Single and combined mutations in a nanobody against the RNA-binding protein YhbY

The target is the ribosome assembly RNA-binding protein YhbY from Betaproteobacteria, possibly one domain of it.

Target sequence: MKITLSPIERQALKARAHPLSPLVIIGDNGLSASVIREIDRTLKAHELIKIRANTDDREQRIAWMAELCDALAAAPVQQIGKTLVIWRENPEKVKERAKAARPPQKPRERRLTKHQEEMRATGQMKAKAQTKPRSKAR

Starting nanobody, with both chains numbered sequentially from their first residue: DVQLQASGGGSVQAGGSLRLSCVASQNLSSDVLMGWYRQVPGSQRERVALIADDLIFYAGSVEGRFTISRDNAKNSIYLQMNNLKPEDSAVYYCRANTKKDYWGQGTQVTVSS

This is the structural model for those sequences.
Amino acid sequence: MKITLSPIERQALKARAHPLSPLVIIGDNGLSASVIREIDRTLKAHELIKIRANTDDREQRIAWMAELCDALAAAPVQQIGKTLVIWRENPEKVKERAKAARPPQKPRERRLTKHQEEMRATGQMKAKAQTKPRSKAR
Amino acid sequence: DVQLQASGGGSVQAGGSLRLSCVASQNLSSDVLMGWYRQVPGSQRERVALIADDLIFYAGSVEGRFTISRDNAKNSIYLQMNNLKPEDSAVYYCRANTKKDYWGQGTQVTVSS
Repeated sequence: MKITLSPIERQALKARAHPLSPLVIIGDNGLSASVIREIDRTLKAHELIKIRANTDDREQRIAWMAELCDALAAAPVQQIGKTLVIWRENPEKVKERAKAARPPQKPRERRLTKHQEEMRATGQMKAKAQTKPRSKAR
Repeated sequence: DVQLQASGGGSVQAGGSLRLSCVASQNLSSDVLMGWYRQVPGSQRERVALIADDLIFYAGSVEGRFTISRDNAKNSIYLQMNNLKPEDSAVYYCRANTKKDYWGQGTQVTVSS
């Protein structure tokens, strides 16, 4: 199944890809099964990868991008010259990021109130201010 | 250079079956990505099925009805097309995707209602 990226998503991925080095090369044997398996493993490990498409045939590089994304259910991010950039989210890595992003337990409380909670992202910030933590400390 | 010879096309009524064959002029590793594409005049070529080793992909419109296979001893790939529909009518081309891009000459499939 092919994933389609919104323009905003694609642009964010292009920016993230800019400093990356190619991790896989499509060489003399073309887009072979062994290369496809290597790309699949690399996508599982890194999700966003660069691939060097080592042929002078531009139409073949375009075809390789399309074929590869179809075969691996990956999204095409960018193609410049002989460089292909593709993306595929790995559900196991998503779960790992969610665990690592859990906020640590708060070992210290701010004496400055907690009921600010109520903690509100939009239009909220009213409470931070008024508060008066002091007035409640007993 | 590799030459690809496609054959097996023909006319059949809807619901029928055909088997396409594509023979390469020289031995290609089973690792090489090969496949079938089809084109109706005035439209872009459509990817139908791909095979490399045991990796296989089908277009959604043919999944469950078409089967791609490879016989390395004969340097050949095949497309078994079952339950054919009029919208499957097209010229079918085989392709071998190496560092160079090789295409067969095509074989016509016509499915009448």

All structures and outcomes here are computed; none of these binders has been made or assayed, so every statement about binding is a prediction.

Trial 1 makes the mutation D101S in CDR3 of the starting nanobody. D101 lies against the target's Q60. The mutant is expected to be a stronger binder than the start, and it becomes the template. The gain does not come from added contacts: S101 only grazes Q60, and the neighboring binder residue K99 loses both its salt bridge with the target's D28 and its backbone H-bond to Q60. One possible reason is that serine removes a negative charge close to the target's acidic D57.

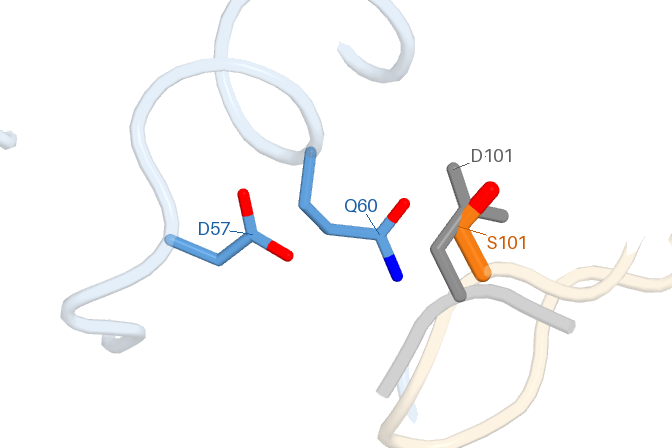
D101S near the target's D57 and Q60, with the old side chain in gray, the new one in orange and the target's residues in blue. Throughout, dashed lines are the polar contacts of just the one model drawn; the discussion ignores those that don't recur across predictions.

Trial 2 tests R95S, also in CDR3. In the template, R95 forms a salt bridge with the target's E67, lies along the same residue and H-bonds to Q60. The mutant is predicted to bind more weakly, and the template is kept. S95 makes no lasting contact with the target. Binder residues L33 and R47 also lose their contact with E67, although S101 gains an H-bond to Q60. Serine is short and uncharged, so it probably cannot replace arginine's pairing with the acidic E67.

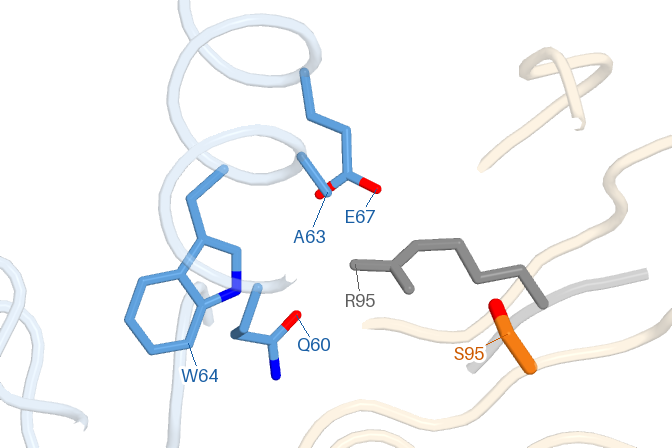
R95S beside the target's Q60, A63, W64 and E67.

Trial 3 combines L50V/D53Q in CDR2 with T98S in CDR3. L50 rests on the target's E67, D53 forms a salt bridge with R37, and T98 has only light contact with N29, G30, Q60 and W64. The triple mutant ranks much lower, so none of its changes is carried forward. V50 leaves E67 and just reaches A71, while Q53 keeps an H-bond to R37 but no salt bridge. S98 gains a backbone H-bond to Q60. The loss of a charge pair at position 53 and of bulk at position 50 may both contribute, but the trial cannot separate the three mutations.

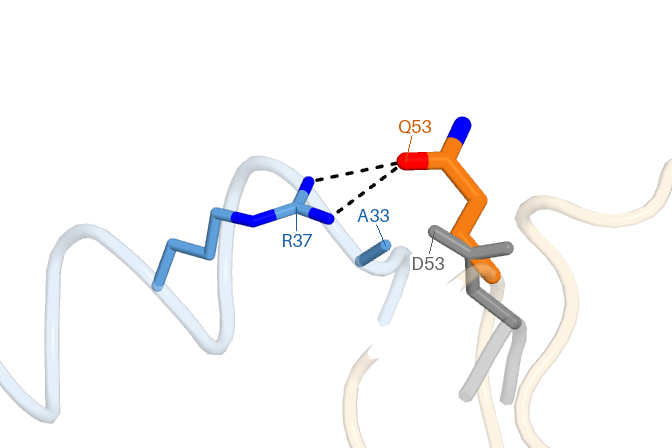
D53Q, one of this trial's mutations, near the target's A33 and R37.

Trial 4 makes D31G in CDR1. The side chain of D31 H-bonds to S32 and S34 of the target and to the backbone of A33 and S34, and its own backbone pairs with that of A33. The predicted effect is close to neutral, and the template stays as it was. G31 keeps only the backbone pairing with A33. Elsewhere, the binder's D53 now touches A33 and K99 regains its backbone H-bond to Q60. The aspartate side chain therefore seems to add little here, despite its many H-bonds.

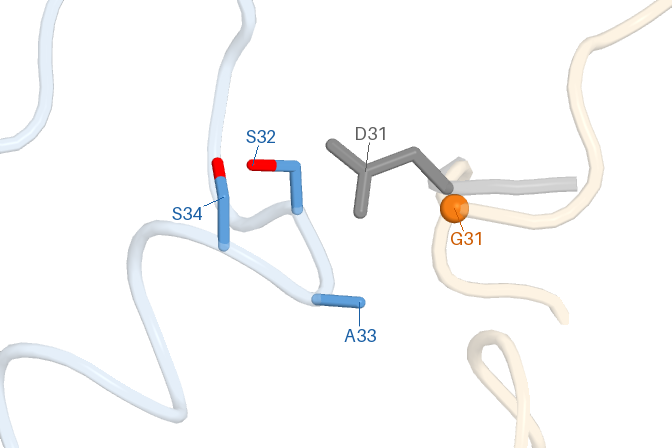
D31G at the target's S32, A33 and S34.

Trial 5 pairs L50A with F57S, both in CDR2. L50 covers part of the target's E67, and F57 lies against D70. The double mutant is expected to be a much weaker binder, and neither mutation is kept. A50 has no lasting contact, and S57 makes only slight contact with D70 and A71. The binder's N97 also loses its H-bond to W64. Both mutations replace a large hydrophobic side chain with a small one, and the lost contact surface is a plausible cause, though the share of each is unknown.

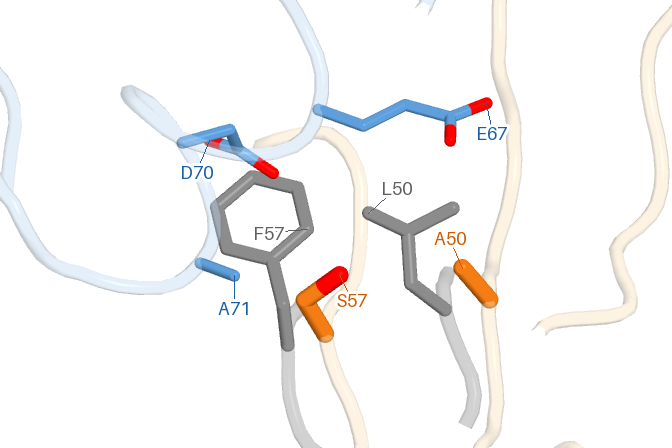
L50A and F57S facing the target's E67, D70 and A71.

Trial 6 places a charge in CDR1 with L33R. L33 sits against the target's L31 and E67. The predicted effect is strongly negative, and the template keeps its leucine. R33 still touches L31 and does form a salt bridge with E67. In exchange, Y37 of the binder loses its H-bond to E67, and R47 loses its contacts with E67 and A66. The new arginine probably competes with these framework residues for the same acidic partner.

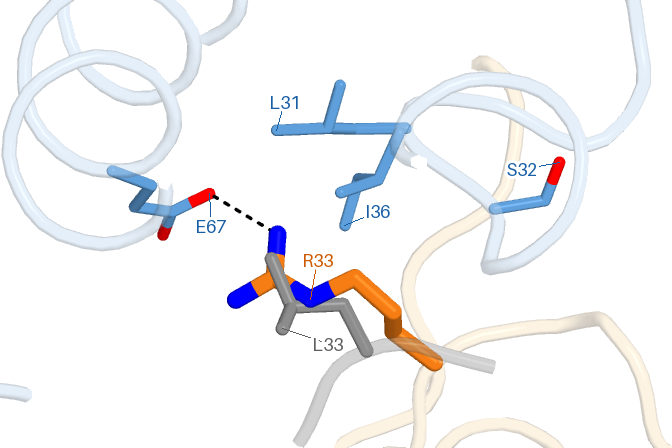
L33R among the target's L31, S32, I36 and E67.

Trial 7 joins D31E in CDR1 to N97G in CDR3. D31 has the H-bonds to A33, S32 and S34 described in trial 4, while N97 H-bonds to the target's Q60, W64 and E67. This double mutant is predicted to bind more tightly, and it becomes the template. E31 keeps the H-bonds to A33 and S34 but not the one to S32, and G97 has only faint contacts. The binder shifts on the target, and K99 recovers its salt bridge with D28. Glutamate preserves the negative charge at position 31, but the gain cannot be assigned to either mutation.

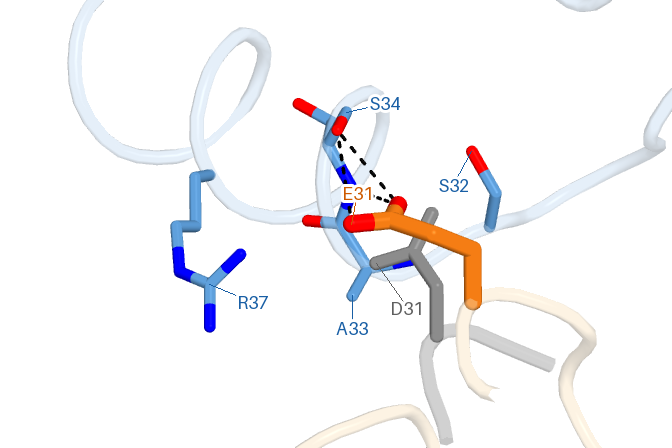
D31E near the target's S32, A33, S34 and R37.

Trial 8 tests L33F/D53Y/R95L. In the new template, L33 touches the target's L31 and E67, D53 has a salt bridge with R37, and R95 has a salt bridge with E67 and an H-bond to Q60. The triple mutant ranks far lower and is dropped. The model gives no dependable arrangement for it, so its new contacts cannot be described. Two of the mutations remove charges that pair with R37 and E67, which may be part of the problem.

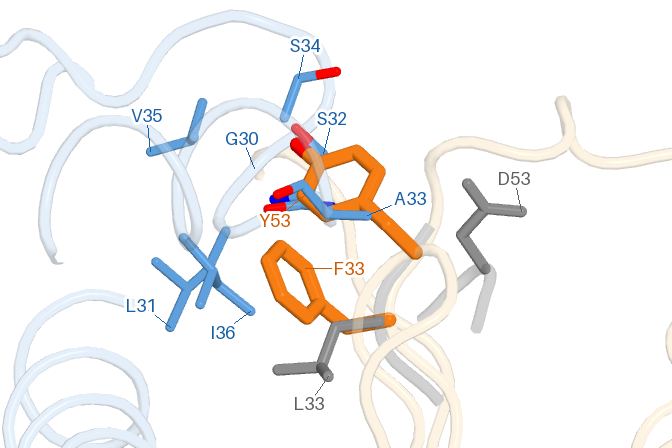
L33F and D53Y laid onto the earlier design's pose, near the target's G30 to I36.

Trial 9 returns to position 33 alone, with L33V. The leucine again spans the target's L31 and E67. The mutant is expected to be a far weaker binder, and the template is unchanged. V33 touches S32 instead, the binder shifts, and K99 loses its contacts with D28. Valine is also hydrophobic but shorter, so it may not reach both of leucine's partners.

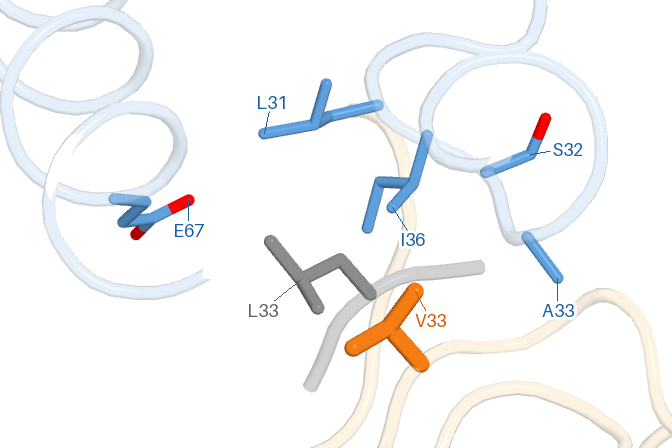
L33V near the target's L31, S32, A33, I36 and E67.

Trial 10 combines L50V in CDR2 with K100N in CDR3. L50 covers E67, and the backbone of K100 H-bonds to the target's Q60. Together the mutations are predicted to weaken binding, and the template stands. N100 keeps the backbone H-bond, whereas V50 loses lasting contact with the target. R47 gains an H-bond to the backbone of A66, but E31 no longer rests on A33. The smaller valine is a likely contributor, though K100N cannot be cleared.

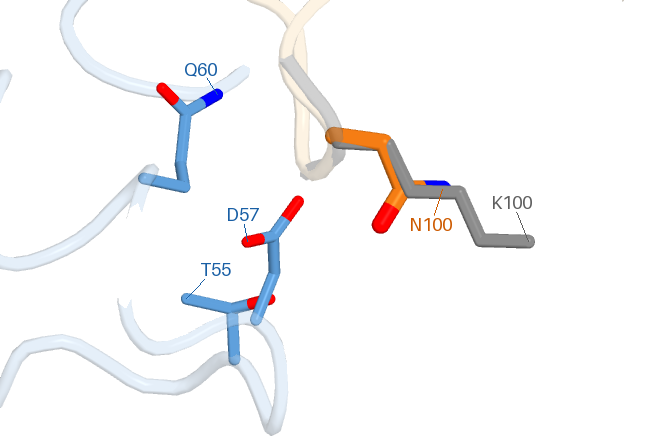
K100N, one of this trial's two mutations, near the target's T55, D57 and Q60.

Trial 11 isolates T98S in CDR3. The backbone of T98 H-bonds to Q60 of the target. The mutant ranks lower, and threonine stays in the template. S98 makes the same backbone H-bond. The other changes are small: E31 loses its contact with A33, and F57 moves from A71 to D70. These contacts do not clearly explain the result.

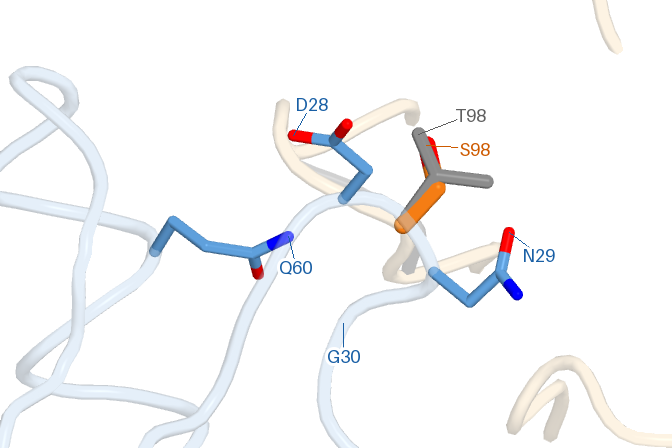
T98S near the target's D28, N29, G30 and Q60.

Trial 12 introduces three large side chains, L50W/D53W in CDR2 and T98R in CDR3. The residues they replace contact E67, form a salt bridge with R37, and make a backbone H-bond to Q60, respectively. The predicted effect is strongly negative, and nothing is carried forward. W50 now lies against the target's I36 and A71, W53 makes slight contact with R37, and R98 lightly touches N29, G30, L31 and W64. The whole binder shifts. Added bulk and the loss of an acid facing R37 could both matter.

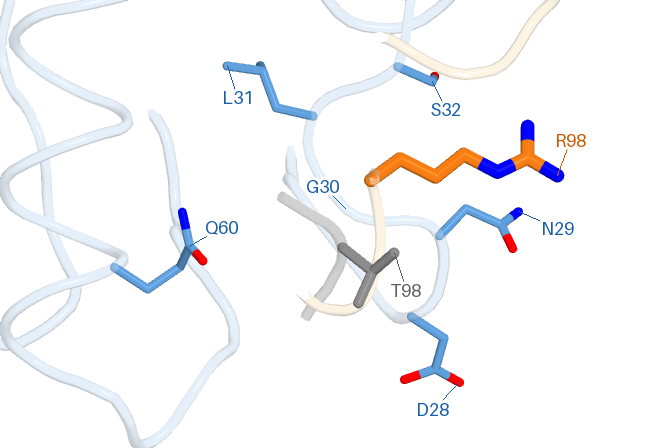
T98R, one of this trial's mutations, near the target's D28 to S32 and Q60.

Trial 13 makes G97T in CDR3. G97 has only slight contact with N29, G30, L31 and Q60 of the target. The mutant is expected to bind much more weakly, and G97 remains. Locally the change looks favorable, since T97 touches W64 and H-bonds to E67. The binder shifts, however, so that E31 loses its contacts with A33 and L50 leaves E67. The local gain is probably outweighed by these losses.

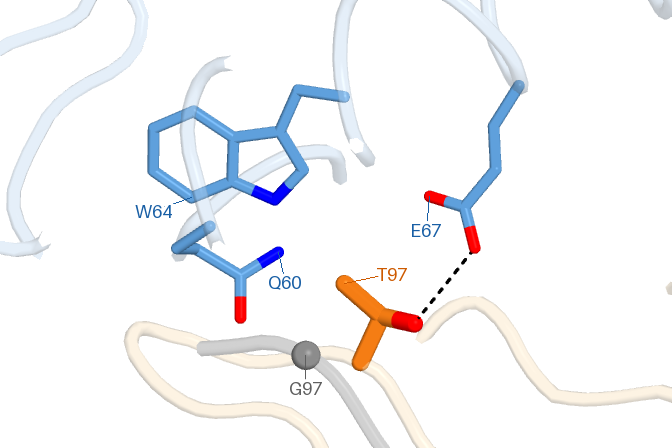
G97T near the target's Q60, W64 and E67.

Trial 14 enlarges three positions with L50Y/A52R in CDR2 and S101Y in CDR3. L50 contacts E67, A52 rests on A33, and S101 touches Q60 and makes a backbone H-bond to D57. The triple mutant ranks far lower, and the template is retained. The model finds no reliable placement for it, so no new contacts can be given. Three larger side chains may simply be too bulky for this interface.

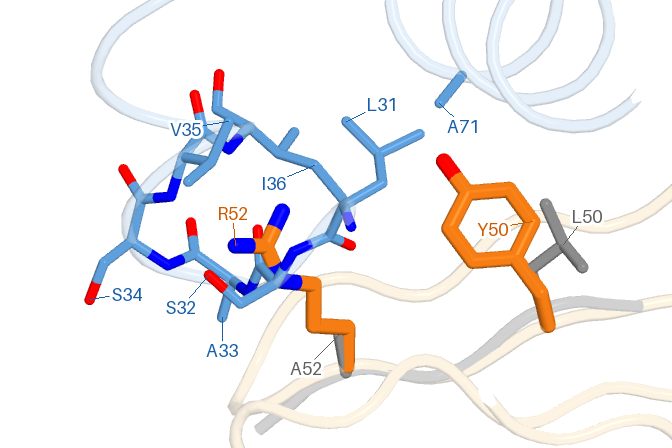
L50Y and A52R laid onto the earlier design's pose, near the target's L31 to I36 and A71.

Trial 15 changes three CDR3 positions at once, R95Y/G97T/T98S. R95 has its salt bridge with E67 and H-bond to Q60, G97 makes only slight contacts, and T98 has its backbone H-bond to Q60. The triple mutant is predicted to bind more tightly, and all three mutations enter the template. Y95 both lies against E67 and H-bonds to it, T97 H-bonds to Q60 and W64, and S98 keeps the backbone H-bond. Elsewhere, E31 gains a salt bridge with the target's R37, while R47 comes close to the like-charged K2. Tyrosine is both aromatic and polar, which may suit E67. G97T and T98S each lowered the predicted binding alone, so their effect here depends on their company.

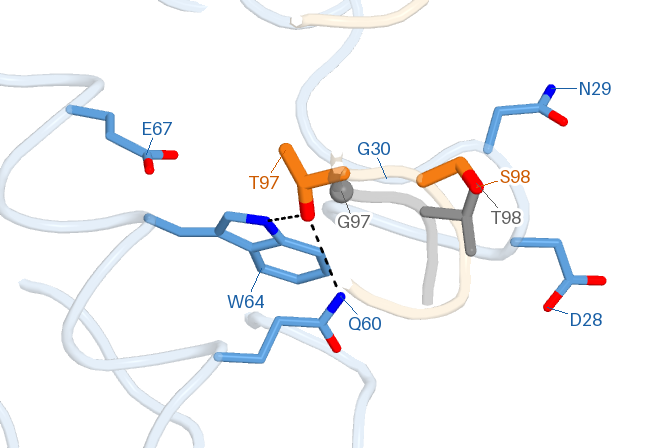
G97T and T98S near the target's D28, N29, G30, Q60, W64 and E67.

Trial 16 tests F57L in CDR2 with Y95R/T97P in CDR3. F57 lies against D70, Y95 contacts and H-bonds to E67, and T97 H-bonds to Q60 and W64. The predicted effect is strongly negative, and the template is kept. No trustworthy arrangement emerges, so the new contacts are unknown. Proline has no side-chain group for H-bonding, which may cost the contacts of T97, but the other two mutations could be equally responsible.

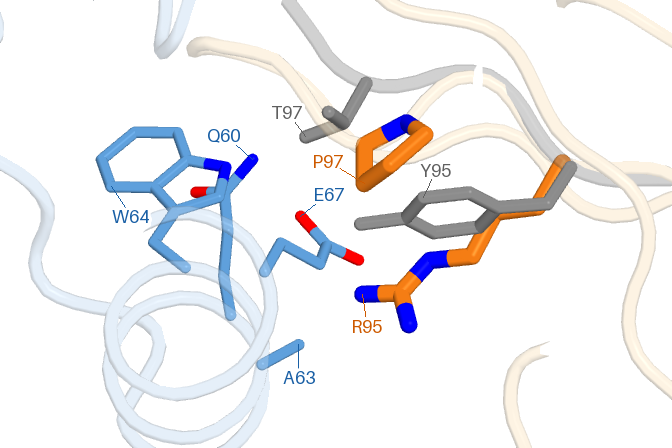
Y95R and T97P laid onto the earlier design's pose, near the target's Q60, A63, W64 and E67.

Trial 17 reverses one earlier change with S98T. The backbone of S98 H-bonds to Q60 of the target. The mutant is expected to be a much weaker binder, and serine stays. T98 loses that H-bond and only brushes N29, G30, Q60 and W64, while L33 leaves E67 and R47 leaves A66. The slightly larger threonine may disturb this version of the loop, although it kept the H-bond in the template of trial 11.

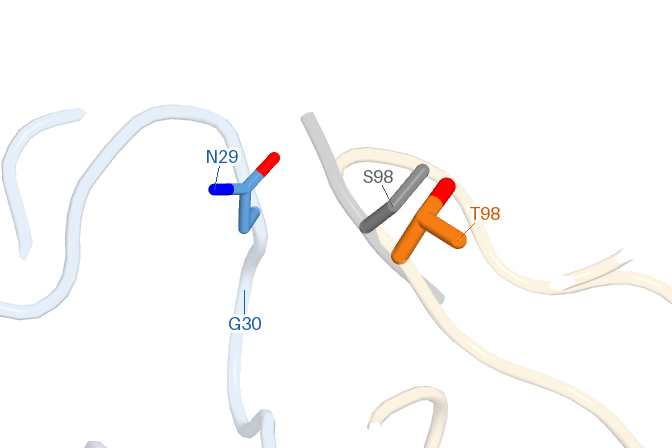
S98T near the target's N29 and G30.

The best design overall is the template set in trial 15, which carries D31E/R95Y/N97T/T98S/D101S relative to the start and is predicted to bind far more tightly.

Final nanobody: DVQLQASGGGSVQAGGSLRLSCVASQNLSSEVLMGWYRQVPGSQRERVALIADDLIFYAGSVEGRFTISRDNAKNSIYLQMNNLKPEDSAVYYCYATSKKSYWGQGTQVTVSS

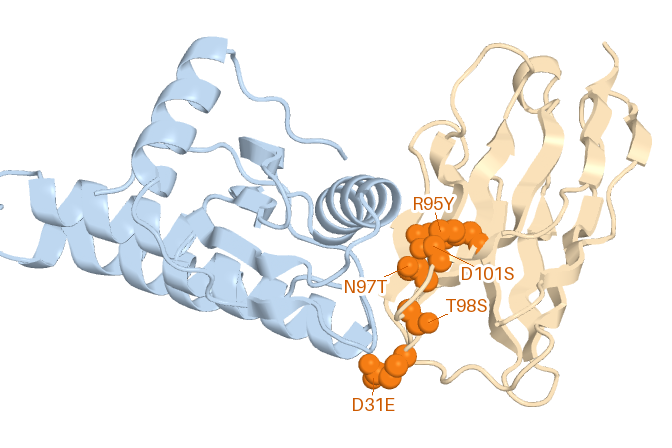
The whole final complex, with the target in pale blue, the binder in pale orange and the side chains that differ from the start as orange spheres.

The predictions favor a binder built around the target's E67, with hydrophobic and polar side chains sharing that residue. Position 33 is the clearest case: leucine is favored, and both arginine and valine fail there as single mutations. Leucine is also the safer choice at position 50, and phenylalanine at 57, although every replacement tried at these two came with other mutations. Position 95 needs a side chain that can engage E67. Serine alone is too little, while tyrosine does well alongside T97 and S98.

The target's basic R37 calls for acidic partners. D53 is best left alone, since glutamine, tyrosine and tryptophan all appear only in weakened combinations, and D54 offers a second salt bridge in the final model. At position 31, glutamate is present in both later improvements and finally pairs with R37, but it was never tested alone, and glycine cost almost nothing in an early template.

Around the target's Q60, the CDR3 loop depends on backbone H-bonds as well as side chains. Serine is favored over aspartate at position 101. Positions 97 and 98 should be chosen together with 95, because the same threonine or serine can help or harm depending on its neighbors. What the predictions advise against is a new charge at position 33, the loss of hydrophobic size in CDR2, and several bulky replacements made at once.